# Designing a minibinder against a DUF2141 domain-containing protein

This site asks a binder to cover aromatic, aliphatic and proline side chains spread over strands and loops, while compensating any polar groups that lose contact with water. The target is a DUF2141 domain-containing protein from a marine sediment metagenome, and the binder is a 66-residue miniprotein.

Target sequence: MSRWLLIALVGLLGWVPPAPSVSLRVQPRIAFVPVVWIVSVRVPPHPENRYLVIGYRMDGEDGWTTVSSMTLDGENERESPLGPRGREIRQTRPGSYTMLAQVKNGLGAVTAQDKARLRVLKWGG

Starting binder sequence: MKIHIDERTDANGRWTVRAYAYLDGKYVEVLGSMQGPPTPRTRRRYRNMARRELREHLEDLEERRQ

A model of the two together, with the target as the first chain:
């Protein structure tokens, strides 16, 4: 095995792509009604990325409300999939919520996710 | 720990009250807003409620860290 082949093989074996990932950001996390959540998400490129699904629900309930569902083109970074300022979601129902962002591969399997816990408070008195 | 309160009104007339603090360098806040200027009574109530809710949340976070 020539020195050049060994250097090339070590270079290839030493390069490992990062795992799929997703970062979810929601502000504000705690607010009195009515609240406008500003939702943003970042999906670093990965060759297996095919879908991004973002939704939320009130804790204890089964149903999800979809914020966005979109296809991904693998290796292209989605710097601002929900727009440069993020997506506005208005919420008027007090409760505890979970917002979930999921990245899926071509088989529909979830390969990365991130979540945020949110509290929506009622004004008293 | 020191809790700060501020208020702002945007160009569309929406008034927002914000209670905030830093816990071990992490920013924590509670927001509330309404359309139009609050009456002085409503302003005081909302400021007090936001401060109280933030304080309760901070105390909960400190208990969970320990």
């Amino acid at each position: 095995m020539s020195r050049w082949l060994l250097i090339a093989l070590v270079g290839l074996l030493g390069w490992v792509p990062p795992a799929p990932s997703v970062s979810l950001r929601v502000q504000p996390r705690i607010a009195f009604v009515p609240v406008v959540w500003i939702v943003s998400v970042r999906v670093p490129p990965h060759p297996e990325n095919r879908y991004l699904v973002i939704g939320y629900r009130m804790d204890g309930e089964d149903g999800w409300t979809t914020v966005s569902s979109m296809t991904l083109d693998g290796e292209n970074e989605r710097e601002s999939p929900l727009g440069p300022r993020g997506r506005e979601i208005r919420q008027t129902r007090p409760g505890s919520y979970t917002m979930l962002a999921q990245v899926k591969n071509g088989l529909g399997a979830v390969t990365a996710q991130d979540k945020a816990r949110l509290r929506v408070l009622k004004w008293g008195g | 720990m020191k809790i700060h309160i501020d208020e702002r009104t945007d160009a569309n007339g929406r008034w927002t009250v914000r209670a905030y603090a830093y816990l071990d360098g992490k920013y924590v806040e509670v927001l509330g807003s309404m359309q139009g200027p609050p009456t002085p009574r409503t302003r005081r109530r909302y400021r007090n409620m936001a401060r109280r809710e933030l304080r309760e949340h901070l105390e909960d976070l400190e208990e969970r860290r320990q």

All structures and binding effects here are computed predictions, with no experimental measurements behind them.

In the starting model, Leu31 on the binder's third strand forms backbone hydrogen bonds with target Ile30 and Phe32, while binder Val30 rests against the same residues. The binder's first helix meets target Ile30, Phe32, Arg119, Leu121, Trp123 and Gly124. Substitutions are always in the binder, and each candidate is compared with its parent, the best design up to that point.

## Leucine in place of Glu29 and Val30, phenylalanine in place of His57

The predicted effect of these substitutions on binding is strongly negative. In the parent, third-strand Glu29 grazes the target, Val30 lies against target Ile30 and Phe32, and helical His57 also meets target Ile30. The candidate has no reliable placement. Crowding around target Ile30 is plausible, but no single substitution can be blamed.

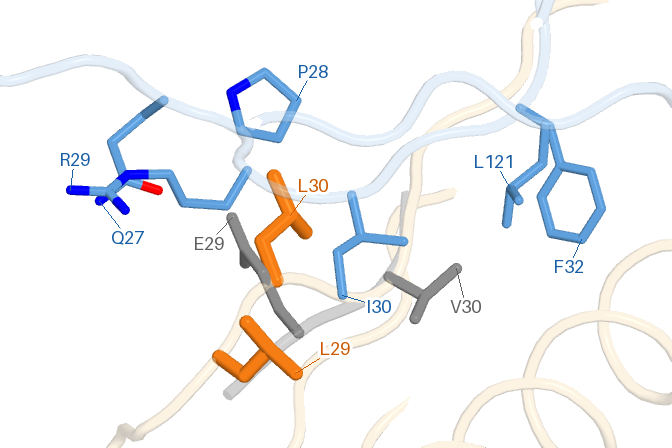
Leucines in place of Val30 and Glu29, overlaid on the parent's pose near target Pro28, Ile30 and Phe32, with old side chains gray, new ones orange and target residues blue. Dashes in these pictures mark polar contacts in a single prediction; the discussion ignores those that don't recur across predictions.

## Lysine in place of Arg14, valine in place of Glu29, arginine in place of Met49

This combination makes predicted binding much weaker. Arg14 and Glu29 sit on strands at the margin of the interface, whereas helical Met49 contacts target Phe32, Trp123 and Gly124. No dependable complex emerges. A long cationic side chain may suit position 49 poorly, although that substitution is not isolated.

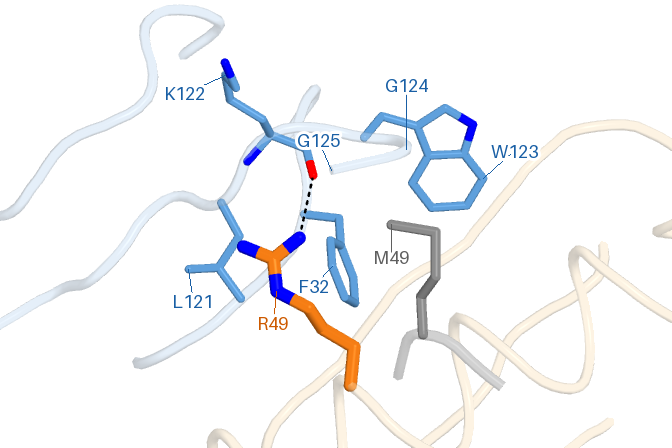
Arginine in place of Met49, near target Phe32, Trp123 and Gly124.

## Isoleucine in place of Val17

The expectation is that isoleucine at this second-strand position leaves binding about unchanged. Its extra carbon turns a glancing contact with target Trp123 into packing, and binder Trp15 and Met34 also reach that ring. However, binder Glu53 loses its contact with target Phe32, perhaps offsetting those gains. The parent stays.

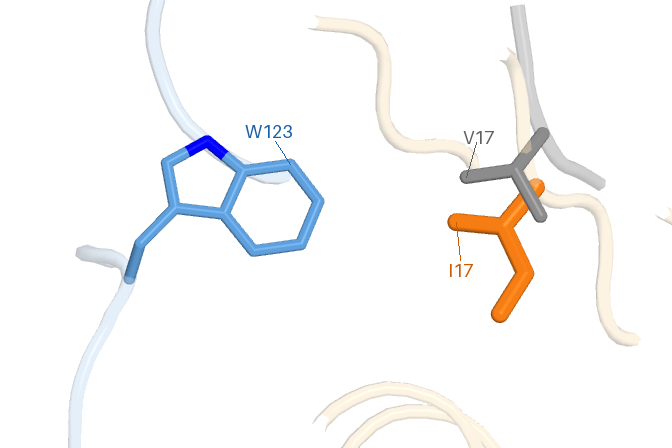
Isoleucine in place of Val17, beside target Trp123.

## Tryptophan in place of Val30

Given tryptophan at position 30, the binder is predicted to bind far worse. Valine fits against target Ile30 and Phe32, whereas the candidate cannot be placed with confidence. The indole is probably too bulky for a position so close to the backbone hydrogen bonds between the chains.

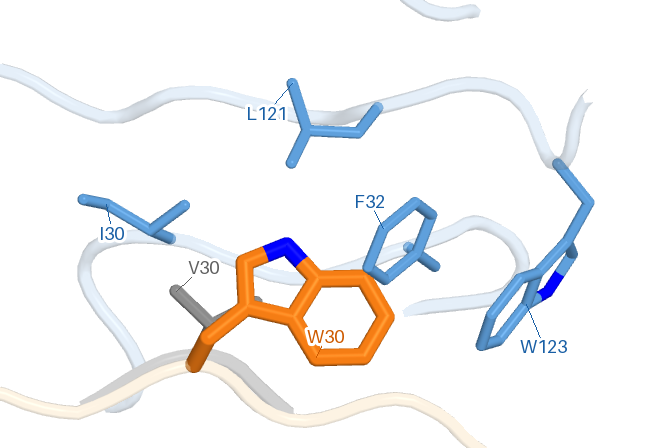
Tryptophan in place of Val30, overlaid on the parent's pose near target Ile30, Phe32, Leu121 and Trp123.

## Phenylalanine in place of Tyr22, leucine in place of Gly32, methionine in place of Glu53

In silico, this candidate's affinity declines sharply relative to the parent. On the parent's strands, Tyr22 has no lasting target contact and Gly32 skims target Phe32 and Trp123. Helical Glu53 meets target Phe32 and Leu121 and forms a salt bridge with target Arg119. The candidate's position is uncertain, which could reflect either the lost charge or new bulk where glycine allows a close approach.

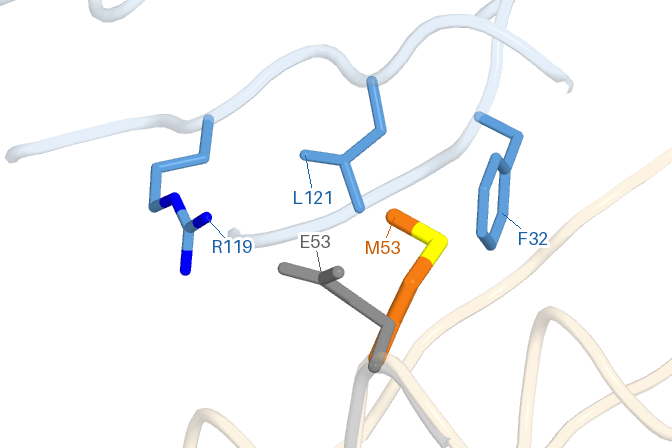
Methionine in place of Glu53, overlaid on the parent's pose near target Phe32, Arg119 and Leu121.

## Phenylalanine in place of Leu31

Phenylalanine at position 31 is a probable impairment to modelled binding. Leucine rests on target Pro28 while its backbone pairs with the target strand, and the candidate yields no trustworthy arrangement. Aromatic rings often stack well on proline, but here the larger side chain may disturb the pairing.

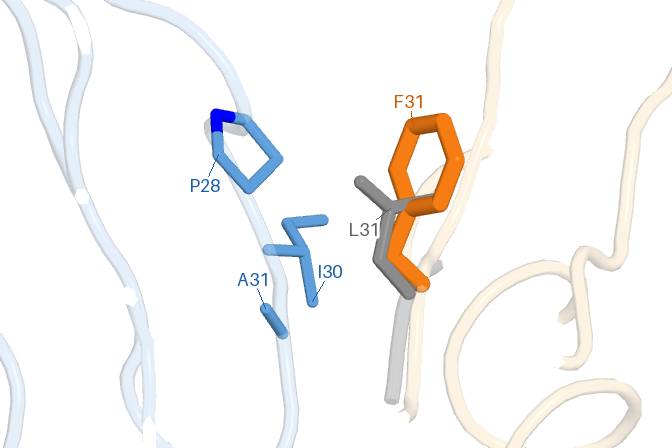
Phenylalanine in place of Leu31, near target Pro28, Ile30 and Ala31.

## Valine in place of Arg14, isoleucine in place of Val17 and Val30

The computed effect of these strand substitutions on binding is roughly neutral, and none is kept. Binder Ile30 retains valine's contacts and adds target Leu121, while binder Ile17 and Met34 meet target Trp123. Position 14 loses its faint contact with target Pro34, and binder Glu53 leaves target Phe32. Position 30 appears to tolerate a slightly larger β-branched residue.

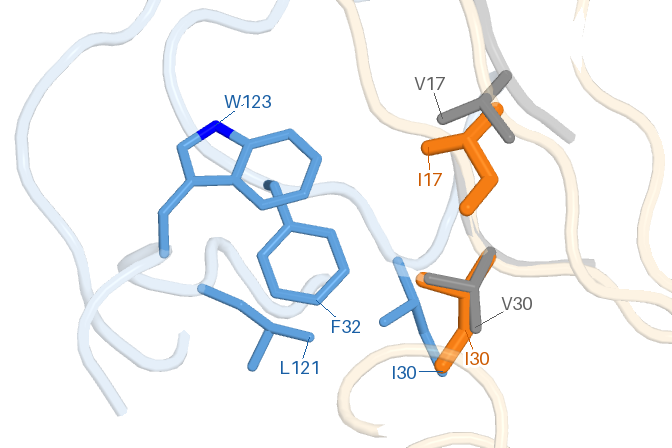
Isoleucines in place of Val30 and Val17, near target Ile30, Phe32, Leu121 and Trp123.

## Arginine in place of Glu53

Arginine at this helix position makes predicted binding much weaker. The parent's glutamate pairs with target Arg119 and lies against target Phe32 and Leu121, while the candidate finds no convincing fit. Repulsion between the two arginines is a likely cause, though added length may also contribute.

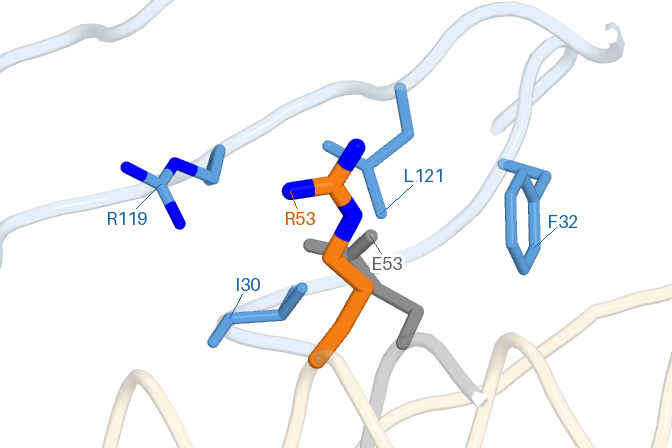
Arginine in place of Glu53, near target Phe32, Arg119 and Leu121.

## Lysine in place of Tyr46

The prediction is that lysine at position 46 greatly strengthens binding, and this candidate becomes the parent. Both side chains reach from the first helix to target Trp123. Lysine can lay its methylene groups along an indole and offer a cation–π interaction, which may help, but the unchanged contacts do not explain so large a gain.

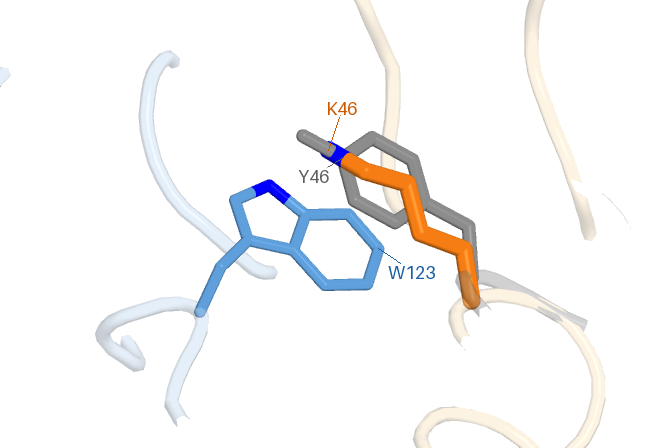
Lysine in place of Tyr46, beside target Trp123.

## Alanine in place of Met49

With alanine at this helix position, the binder is expected to bind about as well as before. Alanine still touches target Phe32 and Trp123, suggesting that the part of the residue nearest the backbone supplies much of the useful packing. The parent keeps methionine.

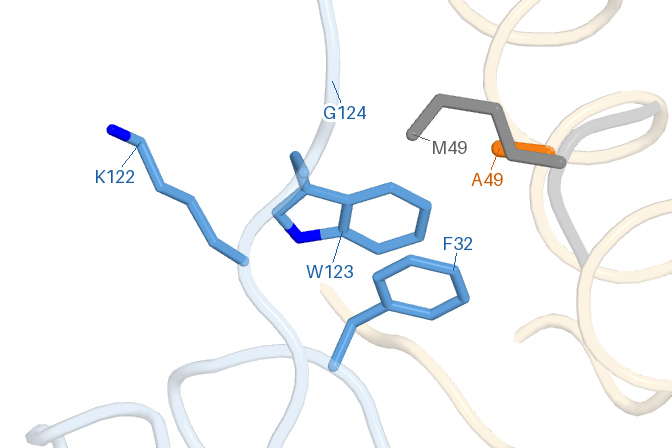
Alanine in place of Met49, near target Phe32, Trp123 and Gly124.

## Phenylalanine in place of Leu31, with Lys46 present

In silico, affinity declines when this substitution is made in the Lys46 parent. The ring keeps the contact with target Pro28 and adds target Ala31, and the backbone hydrogen bonds survive. These contacts do not account for the decline, a reminder that touching more of the target need not help.

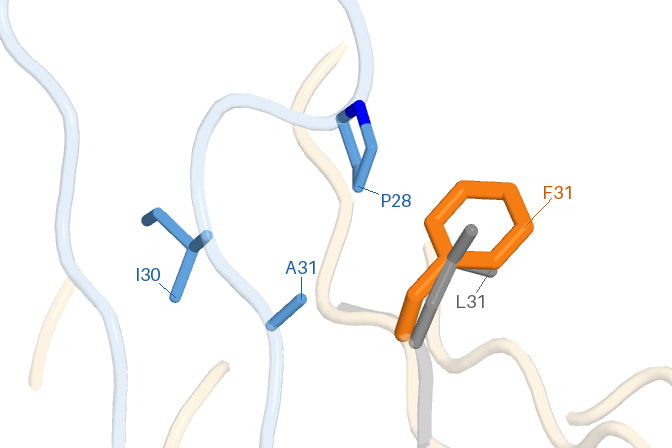
Phenylalanine in place of Leu31, beside target Pro28, Ile30 and Ala31.

## Alanine in place of Val30, leucine in place of Ser33, arginine in place of Lys46

Together these are a probable severe impairment to modelled binding. In the parent, Val30 covers target Ile30 and Phe32, Ser33 on the same strand brushes the target, and Lys46 meets target Trp123. The candidate has no well-defined binding mode. Alanine may leave a gap, but the other substitutions could equally be responsible.

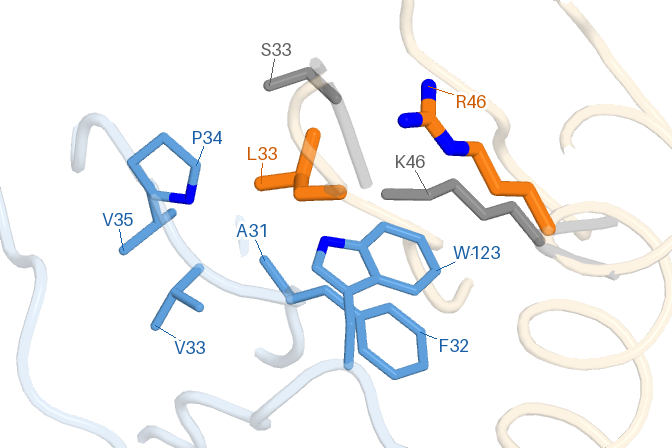
Leucine in place of Ser33 and arginine in place of Lys46, overlaid on the parent's pose near target Val33, Pro34 and Trp123.

## Phenylalanine in place of Ser33

The predicted effect of phenylalanine at position 33 on binding is negative. Serine's light contacts with target Val33, Pro34 and Trp123 give way to a ring resting on target Pro34. That pairing is chemically reasonable, so the contacts leave the loss unexplained.

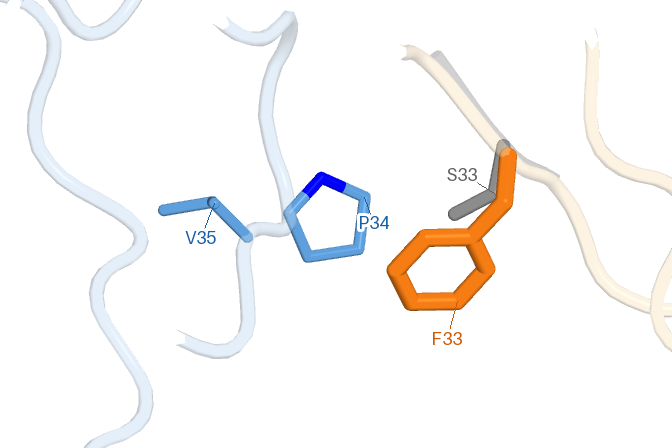
Phenylalanine in place of Ser33, near target Pro34 and Val35.

## Phenylalanine in place of Leu31 and Ser33, aspartate in place of Met49

This combination makes predicted binding stronger, and all three substitutions pass into the new parent. Binder Phe31 lies on target Pro28 with the backbone pairing intact, and binder Phe33 lies on target Pro34. Asp49 keeps methionine's contacts with target Phe32 and Trp123 and adds a hydrogen bond to the backbone of target Gly124. Binder Val17 also settles against target Trp123.

Each phenylalanine is unfavorable alone, so either aspartate outweighs them or the substitutions cooperate. Aspartate is never introduced by itself, which leaves the credit with the set.

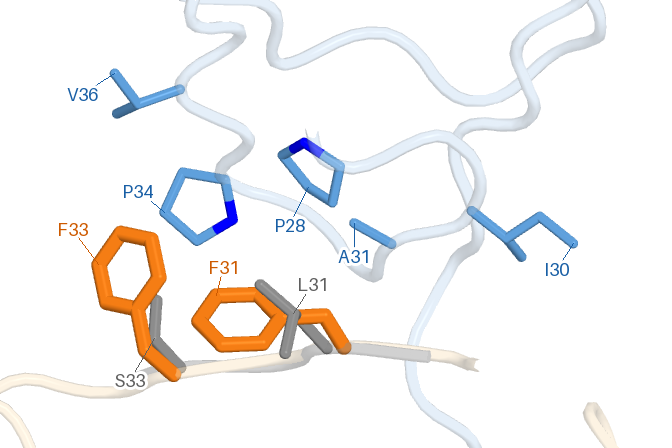
Phenylalanines in place of Leu31 and Ser33, near target Pro28, Ala31, Pro34 and Val36.

## Glutamate in place of Val30

The expectation is that glutamate at position 30 greatly weakens binding. Valine's contact with target Ile30 and Phe32 is nonpolar, and the candidate produces no credible complex. Burying a carboxylate there probably costs hydration without supplying a polar partner.

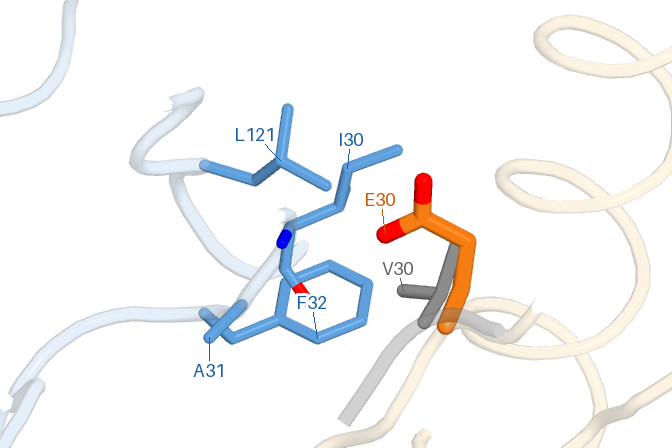
Glutamate in place of Val30, overlaid on the parent's pose near target Ile30, Phe32 and Leu121.

## Proline in place of Val30, methionine in place of Phe31, serine in place of Phe33

Given these third-strand substitutions, the binder is predicted to bind far worse. They remove the rings lying on target Pro28 and Pro34 and the valine against target Ile30 and Phe32, leaving the placement unresolved. Proline lacks an amide hydrogen and restricts the backbone, so it may distort the strand, though its share cannot be separated.

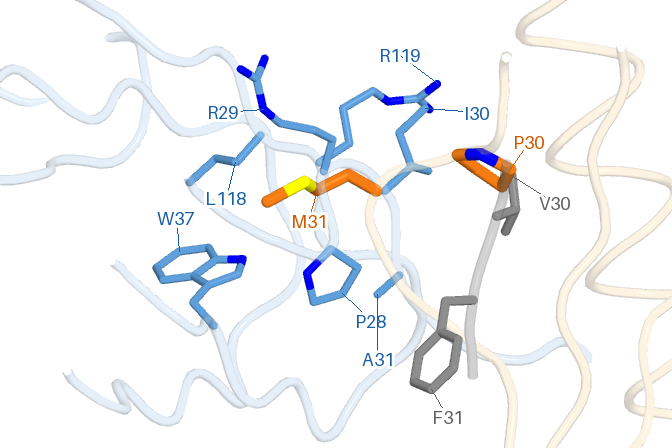
Methionine in place of Phe31 and proline in place of Val30, overlaid on the parent's pose near target Pro28, Ile30 and Ala31.

## Serine in place of Thr16

In silico, the Ser16 candidate's affinity improves over the parent, and the substitution is carried forward. Neither residue at this second-strand position makes a persistent target contact, so the interface offers no explanation. Removing the methyl group may act indirectly through the binder's own structure.

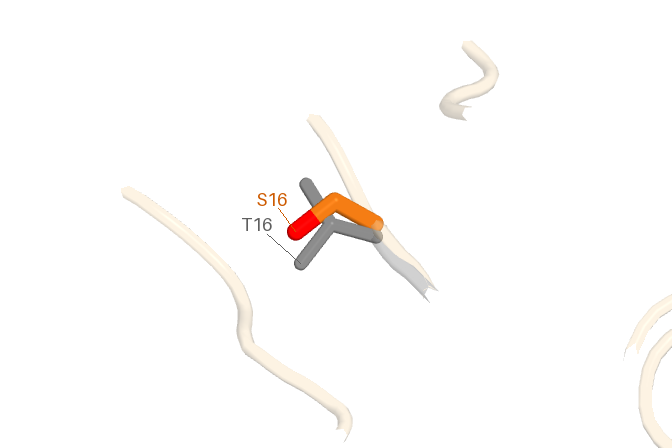
Serine in place of Thr16, with no target residue close enough to be drawn.

## Asparagine in place of Asp49

Asparagine at position 49 is a probable major impairment to modelled binding. Aspartate touches target Phe32 and Trp123 and hydrogen-bonds to the backbone of target Gly124, whereas its similarly sized amide gives no reliable complex. The carboxylate may be the better acceptor in this setting. Charge is not a general requirement, since methionine and alanine are both accommodated in an earlier background.

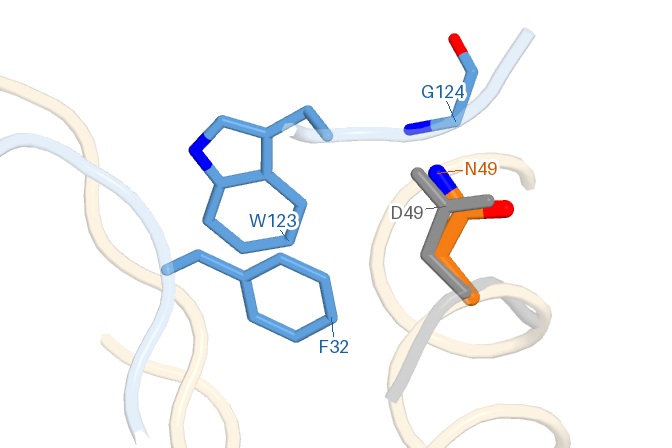
Asparagine in place of Asp49, overlaid on the parent's pose near target Phe32, Trp123 and Gly124.

## Methionine in place of Glu29

The computed effect of methionine at position 29 on binding is about neutral, so the parent stays. Glutamate only skirts target Gln27, Pro28 and Ile30, while methionine sits against target Pro28. This added third-strand contact may be too peripheral to matter.

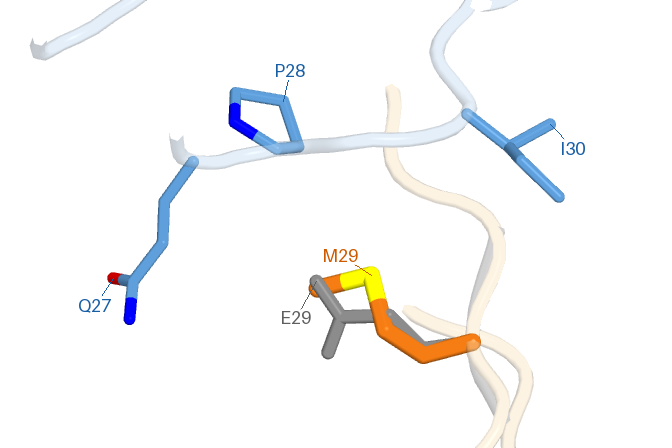
Methionine in place of Glu29, near target Gln27, Pro28 and Ile30.

## The resulting design and what the target asks of a binder

The best design overall is: MKIHIDERTDANGRWSVRAYAYLDGKYVEVFGFMQGPPTPRTRRRKRNDARRELREHLEDLEERRQ

It carries serine in place of Thr16, phenylalanine in place of Leu31 and Ser33, lysine in place of Tyr46 and aspartate in place of Met49. It is predicted to bind far better than the starting design, and its interface is modelled with confidence.

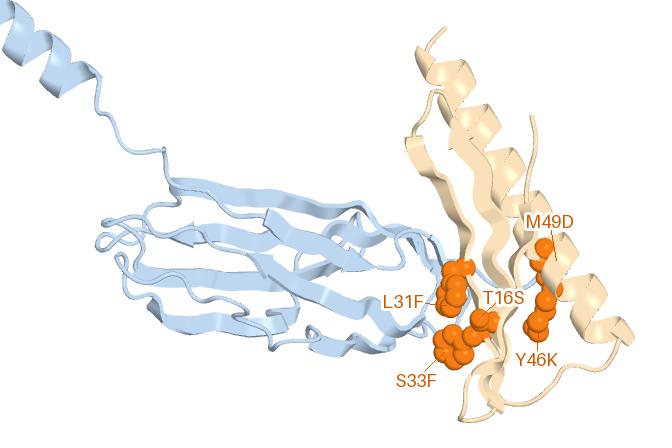
The whole final complex, with the target pale blue, the binder pale orange and side chains that differ from the start shown as orange spheres.

The predictions favor a binder strand that pairs, through the backbone of position 31, with target Ile30 and Phe32. Binder position 30 suits a compact β-branched hydrophobe, valine or possibly isoleucine. Binder Phe31 covers target Pro28, and binder Phe33 covers target Pro34 and Val36, but these rings are favored only as a set with Asp49.

On the helix, the predictions favor lysine at position 46 against target Trp123, which binder Val17 also contacts from the second strand. In the final setting, position 49 suits aspartate, which touches target Phe32 and Trp123 and bonds to the backbone of target Gly124. Binder Glu53 lies against target Phe32 and Leu121, although its initial salt bridge is not among the final contacts, and binder His57 covers target Ile30. Away from the interface, serine is preferred to threonine at binder position 16.

The predictions argue against great bulk or negative charge at binder position 30, arginine at 53, asparagine in place of Asp49, and either phenylalanine introduced alone. Extra nonpolar contact from binder positions 17 or 29 brings no predicted gain.